Student: What chemical problem does this site on the DNA-binding protein HU-2 pose?

Tutor: It mixes oily side chains on helices, strands and loops with polar groups and lysines. A binder has to cover nonpolar surface while compensating any polar atoms it takes away from water. All structures and outcomes here are computational predictions, and none comes from an assay.

Student: The target sequence is MGKTFSKSDLVDAVAAQTGFAKTNVKDMLDATLGVITAQTEAGSKVTLMGFGSFEQRQKKARMGRNPATGEQVEIPASAHLAFKPAKPKKS

The starting design, a helical minibinder of 92 residues, is SDYIRRLRAAESPKEVLEVGKDIIREIGKDRGDSEETIRLFEEGMKLMPSRKLAIMLLAFFAALVRLATGGRSKHDRLIRAVIEEGIRVAAQ

Modelled complex:
């Protein structure tokens, strides 16, 4: 959570665990991340079992009120990529 | 086990895909989300032009699962066997 683990660090960790060449790990990782991005942007949920799931969340535009003035304001639509870790977690 | 024998017998990326789907179902048996992982695997496999690379992709998924679970999955023996097969084919 508080420590940044880079893509390069992930490649190194997987290569160390498996004995795969780092270039092969990088290629597989790039392919996997590309699929995750494309599928979640298309509205699909992507799951890697035991690891977690990825999906794009949408918040619809809606009307709210400024609590200070009482004026009605539009809260615009938004989207973001969400990750949910698999249950149970061990980290 | 029977999965590794089938994986070694696969002669094409398509055959690797079919065995890989069965392996993913087995590993995800208790979780109920294996079909979503199969979709990720299917899309990734479209990028793998050879049997060797297809097996390595499957092994890469197994490696990610093993890292995430700390080797404590009920299916760790199968997960490790898939990783070992990926290592074996990568070395040729």
């Amino acid at each position: 959570m508080g420590k940044t683990f880079s893509k390069s660090d992930l490649v190194d960790a997987v290569a160390a665990q498996t004995g795969f060449a780092k270039t092969n790990v990088k290629d597989m990782l790039d392919a996997t991340l590309g699929v995750i991005t494309a599928q979640t942007e298309a509205g699909s949920k992507v799951t890697l079992m035991g690891f977690g799931s990825f999906e794009q969340r949408q918040k619809k535009a809606r009307m709210g009120r400024n609590p200070a003035t009482g004026e009605q304001v539009e809260i615009p639509a938004s989207a973001h990529l969400a990750f949910k870790p698999a249950k149970p977690k061990k980290s | 086990s029977d999965y590794i024998r089938r994986l070694r017998a696969a002669e094409s990326p398509k055959e690797v895909l079919e065995v890989g789907k069965d392996i993913i179902r087995e590993i995800g048996k208790d979780r109920g989300d294996s079909e979503e992982t199969i979709r990720l695997f299917e899309e990734g496999m479209k990028l793998m032009p050879s049997r060797k690379l297809a097996i390595m992709l499957l092994a890469f998924f197994a490696a990610l699962v093993r890292l995430a679970t700390g080797g404590r999955s009920k299916h760790d023996r199968l997960i490790r066997a898939v990783i070992e097969e990926g290592i074996r084919v990568a070395a040729q």

Taking the best design so far as the baseline, does the binder replacement E43F make the association less stable?

Tutor: Yes, the predicted association is less stable. Glu43, in binder helix 3, rests against target Val35 and Gln39. With phenylalanine, the binder has no reliable placement, so it is only an inference that a rigid ring suits this partly polar spot poorly.

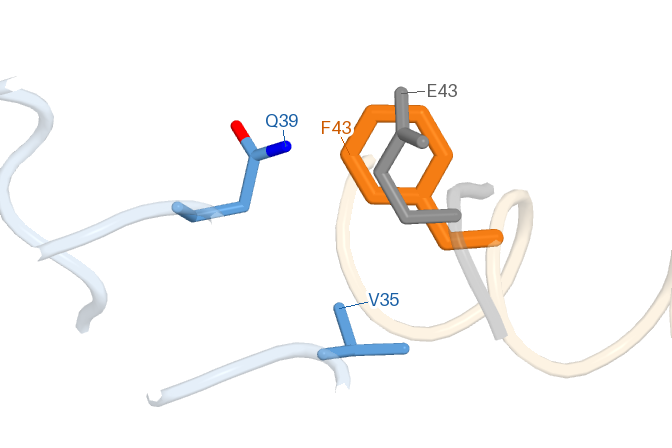
E43F beside target Val35 and Gln39, with the old side chain gray, the new one orange and target residues blue. Here and below, any dashes link polar atoms that lie close in one sampled model; the description keeps to bonds found in a majority of the models.

Student: Does the M48W/I87L variant hold on to the target more tightly?

Tutor: Seemingly not; its modelled grip loosens. The binder's loop residue Met48 touches target Met28, and Ile87 in helix 5 meets target Thr18 and Phe20. The new contacts are uncertain, and neither replacement can be blamed alone.

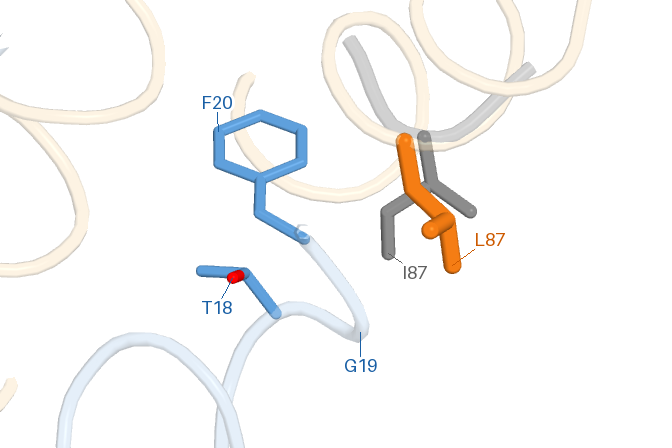
I87L with target Thr18, Gly19 and Phe20.

Student: Is binding gained or reduced with F60H/V65G?

Tutor: Reduced, in the prediction. In binder helix 4, Phe60 lies against target Val14, Met28 and Leu29, while Val65 grazes target Met49. No dependable complex emerges. Histidine may be too polar for that oily patch, and glycine may loosen the helix.

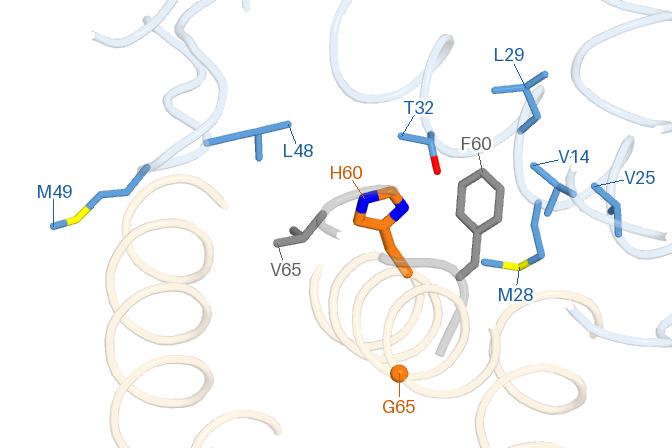
F60H/V65G among target residues including Val14, Met28, Leu29 and Met49.

Student: Is binding diminished in the E43M/R72E variant?

Tutor: Yes, computed binding is diminished. Methionine removes the charge beside target Val35 and Gln39, while binder Arg72, a loop residue without a steady target contact, has its charge reversed. The resulting geometry is unresolved, and either change could matter.

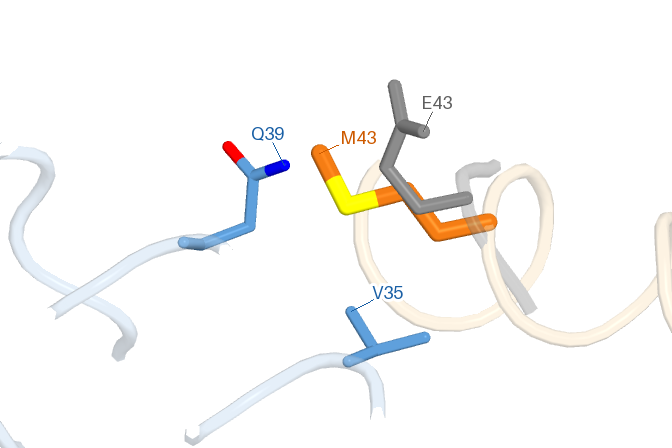
E43M next to target Val35 and Gln39.

Student: Is I24M/E43A deleterious to binding?

Tutor: Yes, it is predicted to be deleterious. Ile24 in binder helix 2 leans on target Met49. Methionine is more flexible there, and alanine at binder position 43 may fall short of target Val35 and Gln39, but no trustworthy structure supports either explanation.

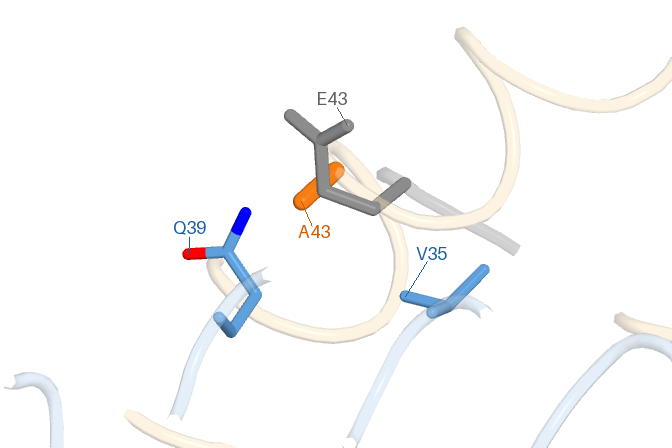
E43A with target Val35 and Gln39.

Student: Does I24H/R31W make the association less stable?

Tutor: Yes, the modelled association weakens. Binder Arg31, also in helix 2, touches target Gly50 and hydrogen-bonds to the backbone of target Lys87. Tryptophan may forfeit that bond, while histidine puts polarity beside target Met49. Where either ring settles is unclear.

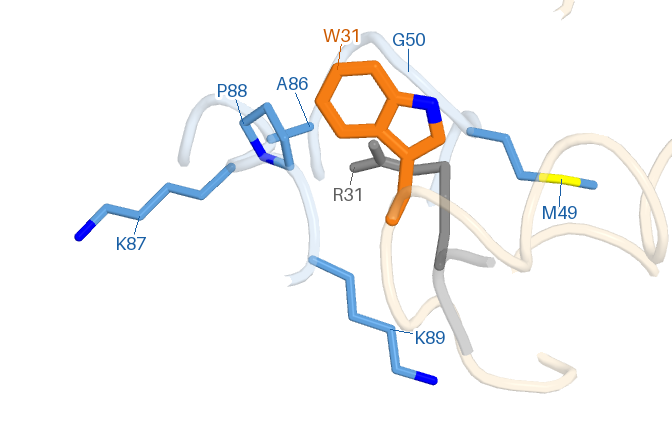
R31W near target Met49, Gly50, Lys87 and Lys89.

Student: Does the E43R/R66Q variant hold on more tightly?

Tutor: Seemingly not; its predicted hold slackens, with no well-defined arrangement. The charge facing target Val35 and Gln39 is reversed, and helix 4 loses Arg66, which only brushes target Gln17. Aromatic, flexible, small and positive substitutes for binder Glu43 all appear in poorer variants, though only phenylalanine comes alone.

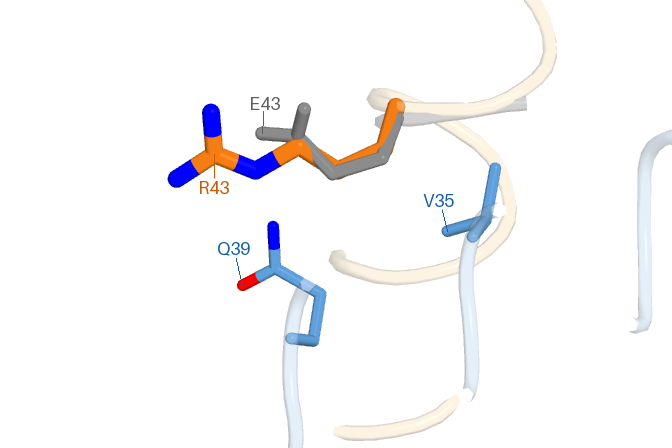
E43R alongside target Val35 and Gln39.

Student: Is binding gained or reduced with E36L/L67V?

Tutor: Neither; computed binding is about unchanged. Glu36 in binder helix 3 hydrogen-bonds to target Thr47. Leucine gives up that bond but lies against target Lys45 and Thr47. In helix 4, valine keeps Leu67's contact with target Gln17, and binder Arg31 and Val65 gain contact with target Met49. Added packing may offset the lost bond. The starting design remains the baseline.

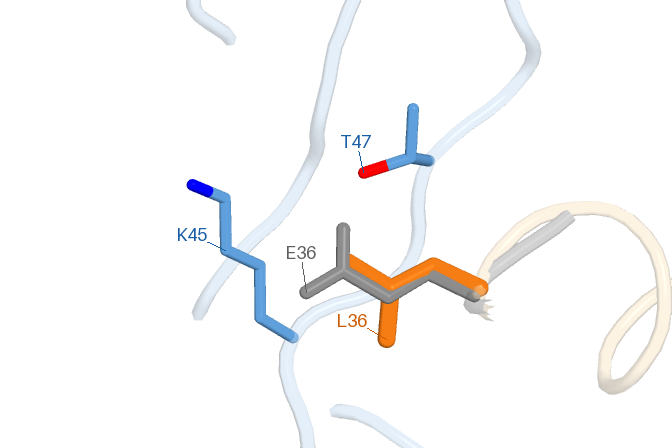
E36L with target Lys45 and Thr47.

Student: Is binding diminished in the F60K/I87F variant?

Tutor: Yes, it is expected to be diminished. Lysine would bring a charge to target Val14, Met28 and Leu29, and burying an unpaired charge is costly. Phenylalanine also adds bulk near target Thr18 and Phe20, however, and the variant's placement is too uncertain to separate these effects.

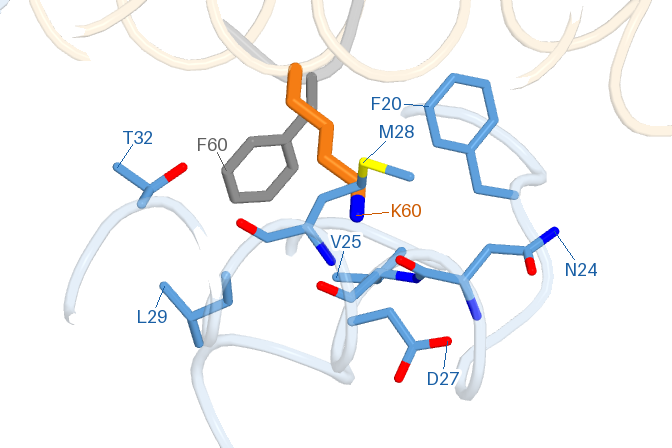
F60K, laid onto the baseline's pose, with target residues including Val25, Met28 and Leu29.

Student: Is M48W/A68M deleterious to binding?

Tutor: Yes, deleterious by prediction. Ala68 in binder helix 4 sits against target Phe51, and binder Met48 against target Met28. Both side chains grow, so crowding is plausible, although the new contacts cannot be assigned.

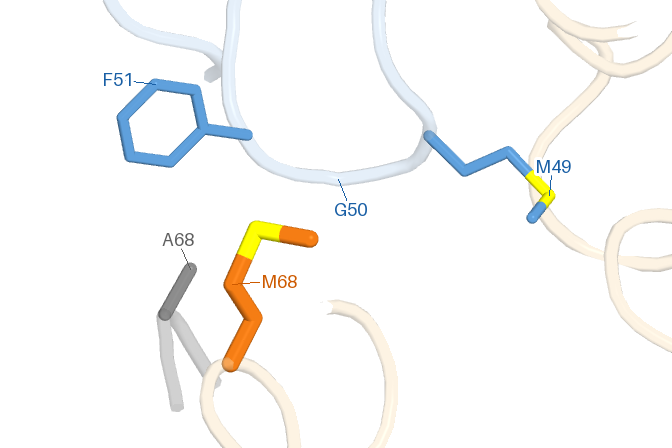
A68M beside target Met49, Gly50 and Phe51.

Student: Does L40A make the association less stable?

Tutor: Yes, its computed stability falls. Leu40 in binder helix 3 spans Val35 on a target helix and Val46 on a target strand. The variant has no convincing fit, and alanine is presumably too short to bridge them.

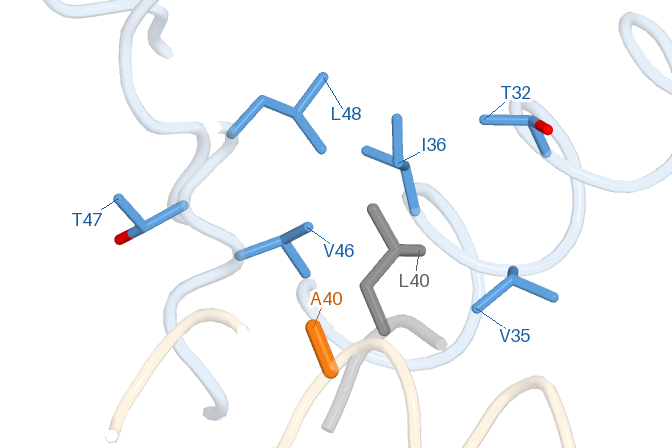
L40A among target Val35, Ile36, Val46 and Leu48.

Student: Does the A59W variant hold on more tightly?

Tutor: Seemingly not; a looser grip is predicted. Ala59 in binder helix 4 already touches target Phe20. Tryptophan's position is undetermined, but a space that suits a methyl group may have no room for two fused rings.

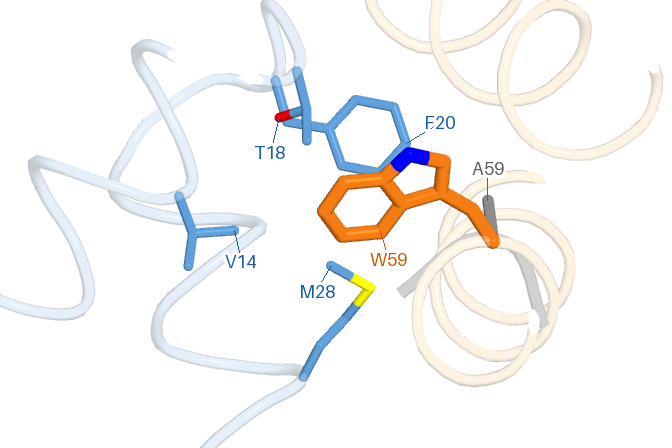
A59W with target Val14, Thr18, Phe20 and Met28.

Student: Is binding gained or reduced with G86W?

Tutor: Reduced, as modelled. Gly86 in binder helix 5 only skims target Phe20. Tryptophan may overfill whatever gap lies there, though no reliable complex is available to show it.

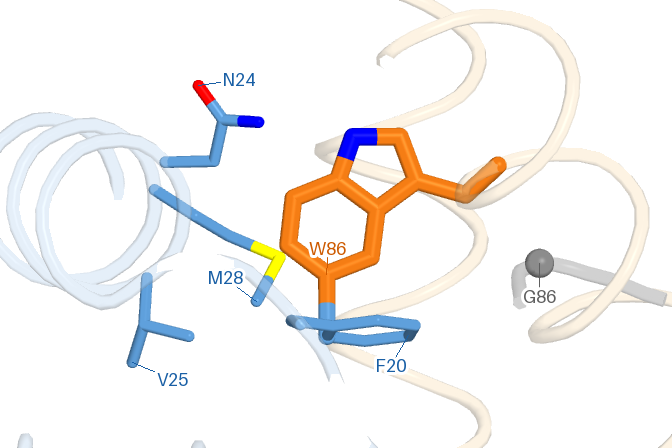
G86W near target Phe20, Asn24, Val25 and Met28.

Student: Is binding diminished in the L40I variant?

Tutor: Yes, predicted binding drops, and the docking becomes uncertain. Isoleucine is as oily as leucine but branches nearer the backbone. Together with L40A, this suggests that reaching target Val35 and Val46 depends on shape as well as size.

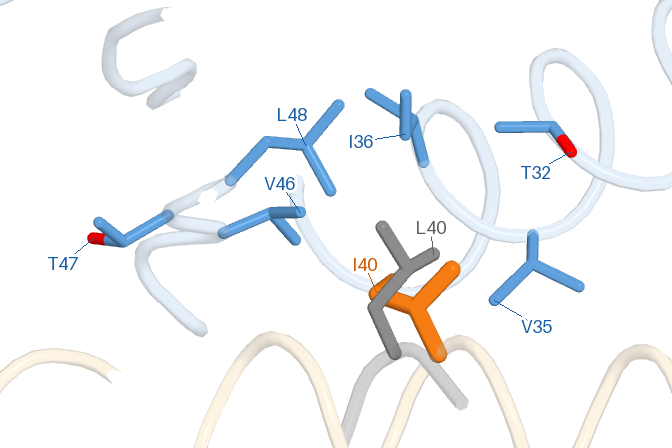
L40I among target Val35, Ile36, Val46 and Leu48.

Student: Is G44V deleterious to binding?

Tutor: No; it is predicted to be highly advantageous. Gly44 in binder helix 3 scarcely reaches target Val35, whereas valine nestles against target Ala31, Thr32 and Val35. It probably fills a hollow, and replacing glycine may also steady the helix. Binder Leu40, Met56 and Ala68 gain contacts with target Ile36, Phe20 and Gly50, respectively, while binder Ile87 loses target Phe20. This variant becomes the baseline.

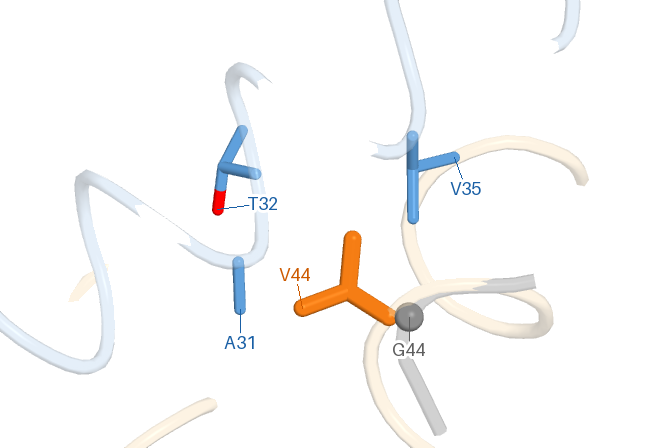
G44V with target Ala31, Thr32 and Val35.

Student: On that baseline, does T37V make the association less stable?

Tutor: Yes, the modelled association is less stable. Thr37 in binder helix 3 hydrogen-bonds to the backbone of target Thr47 and Met49. Valine has nearly the same shape and touches both, but lacks the hydroxyl, so the missing bonds are the likely cause. Binder Leu40 and Phe61 also lose target Leu48, and binder Met56 loses target Met28. Threonine stays.

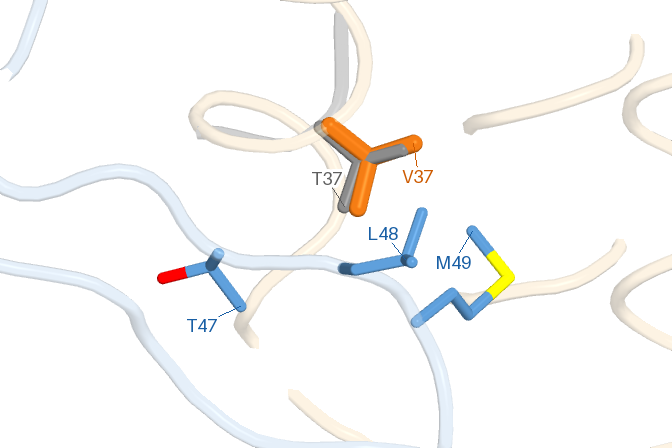
T37V beside target Thr47, Leu48 and Met49.

Student: Does the I87R variant hold on more tightly?

Tutor: Seemingly yes, according to the prediction. In this baseline, binder Ile87 contacts target Thr18. Arginine preserves that contact and adds a hydrogen bond to the backbone of target Gln17. Its carbon stem and polar tip apparently suit this end of the target helix. I87R joins G44V in the baseline.

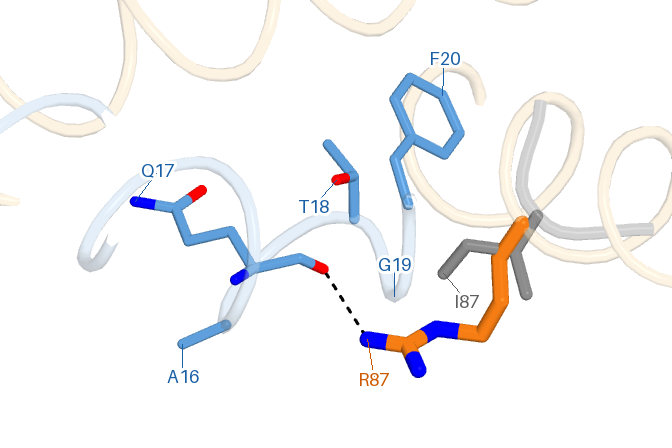
I87R with target Ala16, Gln17, Thr18, Gly19 and Phe20.

Student: Is binding gained or reduced with R31Y/A62L?

Tutor: Gained, as computed. Binder Arg31 touches target Met49 but sits near target Lys89, another positive charge. Tyrosine lies against target Met49 and Gly50, plausibly relieving that repulsion. In helix 4, Ala62 has no steady target contact, and leucine just grazes target Met49. Binder Val65, Arg66 and Leu67 also gain contacts with target Leu48, Gln17 and Val14, respectively. The credit cannot be divided, and both replacements enter the baseline.

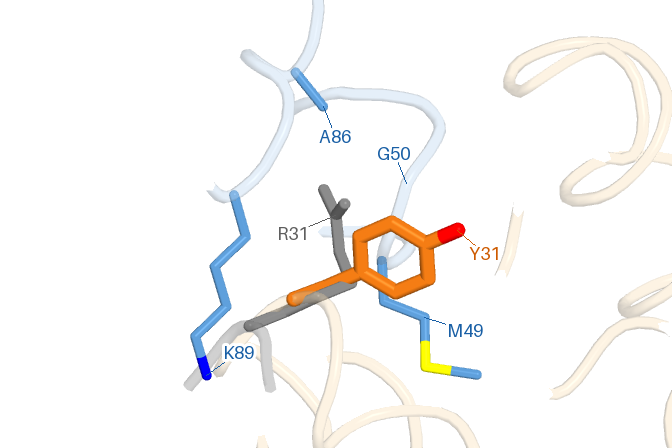
R31Y near target Met49, Gly50, Ala86 and Lys89.

Student: Is binding diminished in the D33L variant?

Tutor: No, predicted binding stays about the same. Asp33 in binder helix 3 touches target Thr47 and Met49, while leucine keeps only Thr47. Binder Met48 gains target Met28, and binder Val65 loses target Met49. These shifts may roughly cancel, and the baseline keeps aspartate.

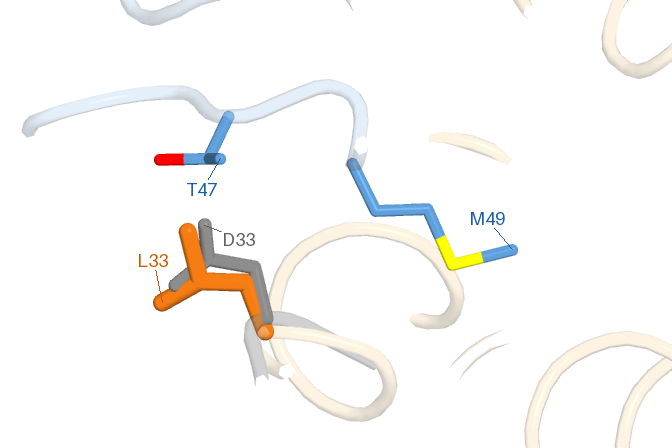
D33L with target Thr47 and Met49.

Student: Which design is best overall?

Tutor: The one carrying R31Y/G44V/A62L/I87R, which is predicted to bind far better than the start and has a confidently modelled interface. Its sequence is SDYIRRLRAAESPKEVLEVGKDIIREIGKDYGDSEETIRLFEEVMKLMPSRKLAIMLLAFFLALVRLATGGRSKHDRLIRAVIEEGRRVAAQ

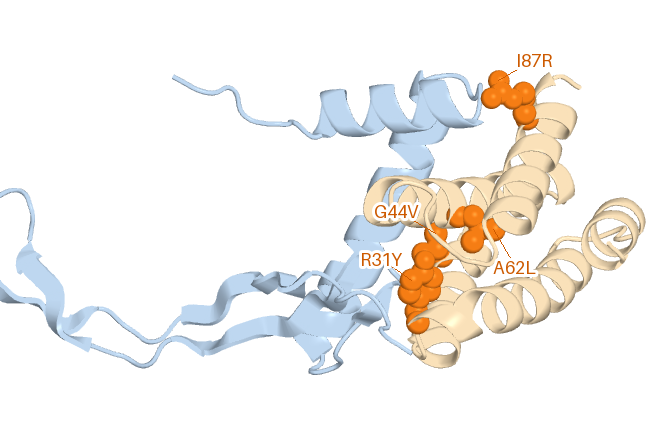
The whole final complex, with the target pale blue, the binder pale orange and the side chains of R31Y/G44V/A62L/I87R as orange spheres.

Student: What does this target want from a binder?

Tutor: The predictions favor closely fitted nonpolar side chains at the center. On binder helix 3, that means leucine at 40 across target Val35 and Val46, and valine at 44 against target Ala31, Thr32 and Val35. On helix 4, Phe60 covers target Val14, Met28 and Leu29, although the evidence against polar substitutes there comes from paired replacements.

They also favor hydrogen bonds to the target's backbone, from binder Thr37 and Arg87, and keeping binder Glu43. Neutral Tyr31 on the binder is favored in combination with Leu62, while binder positions 33 and 36 accept leucine without evident benefit.

They disfavor tryptophan at binder positions 59 and 86 near target Phe20, a shortened or differently branched side chain at 40, and loss of the hydroxyl at 37. A positive charge beside target Lys89 may also be worth avoiding.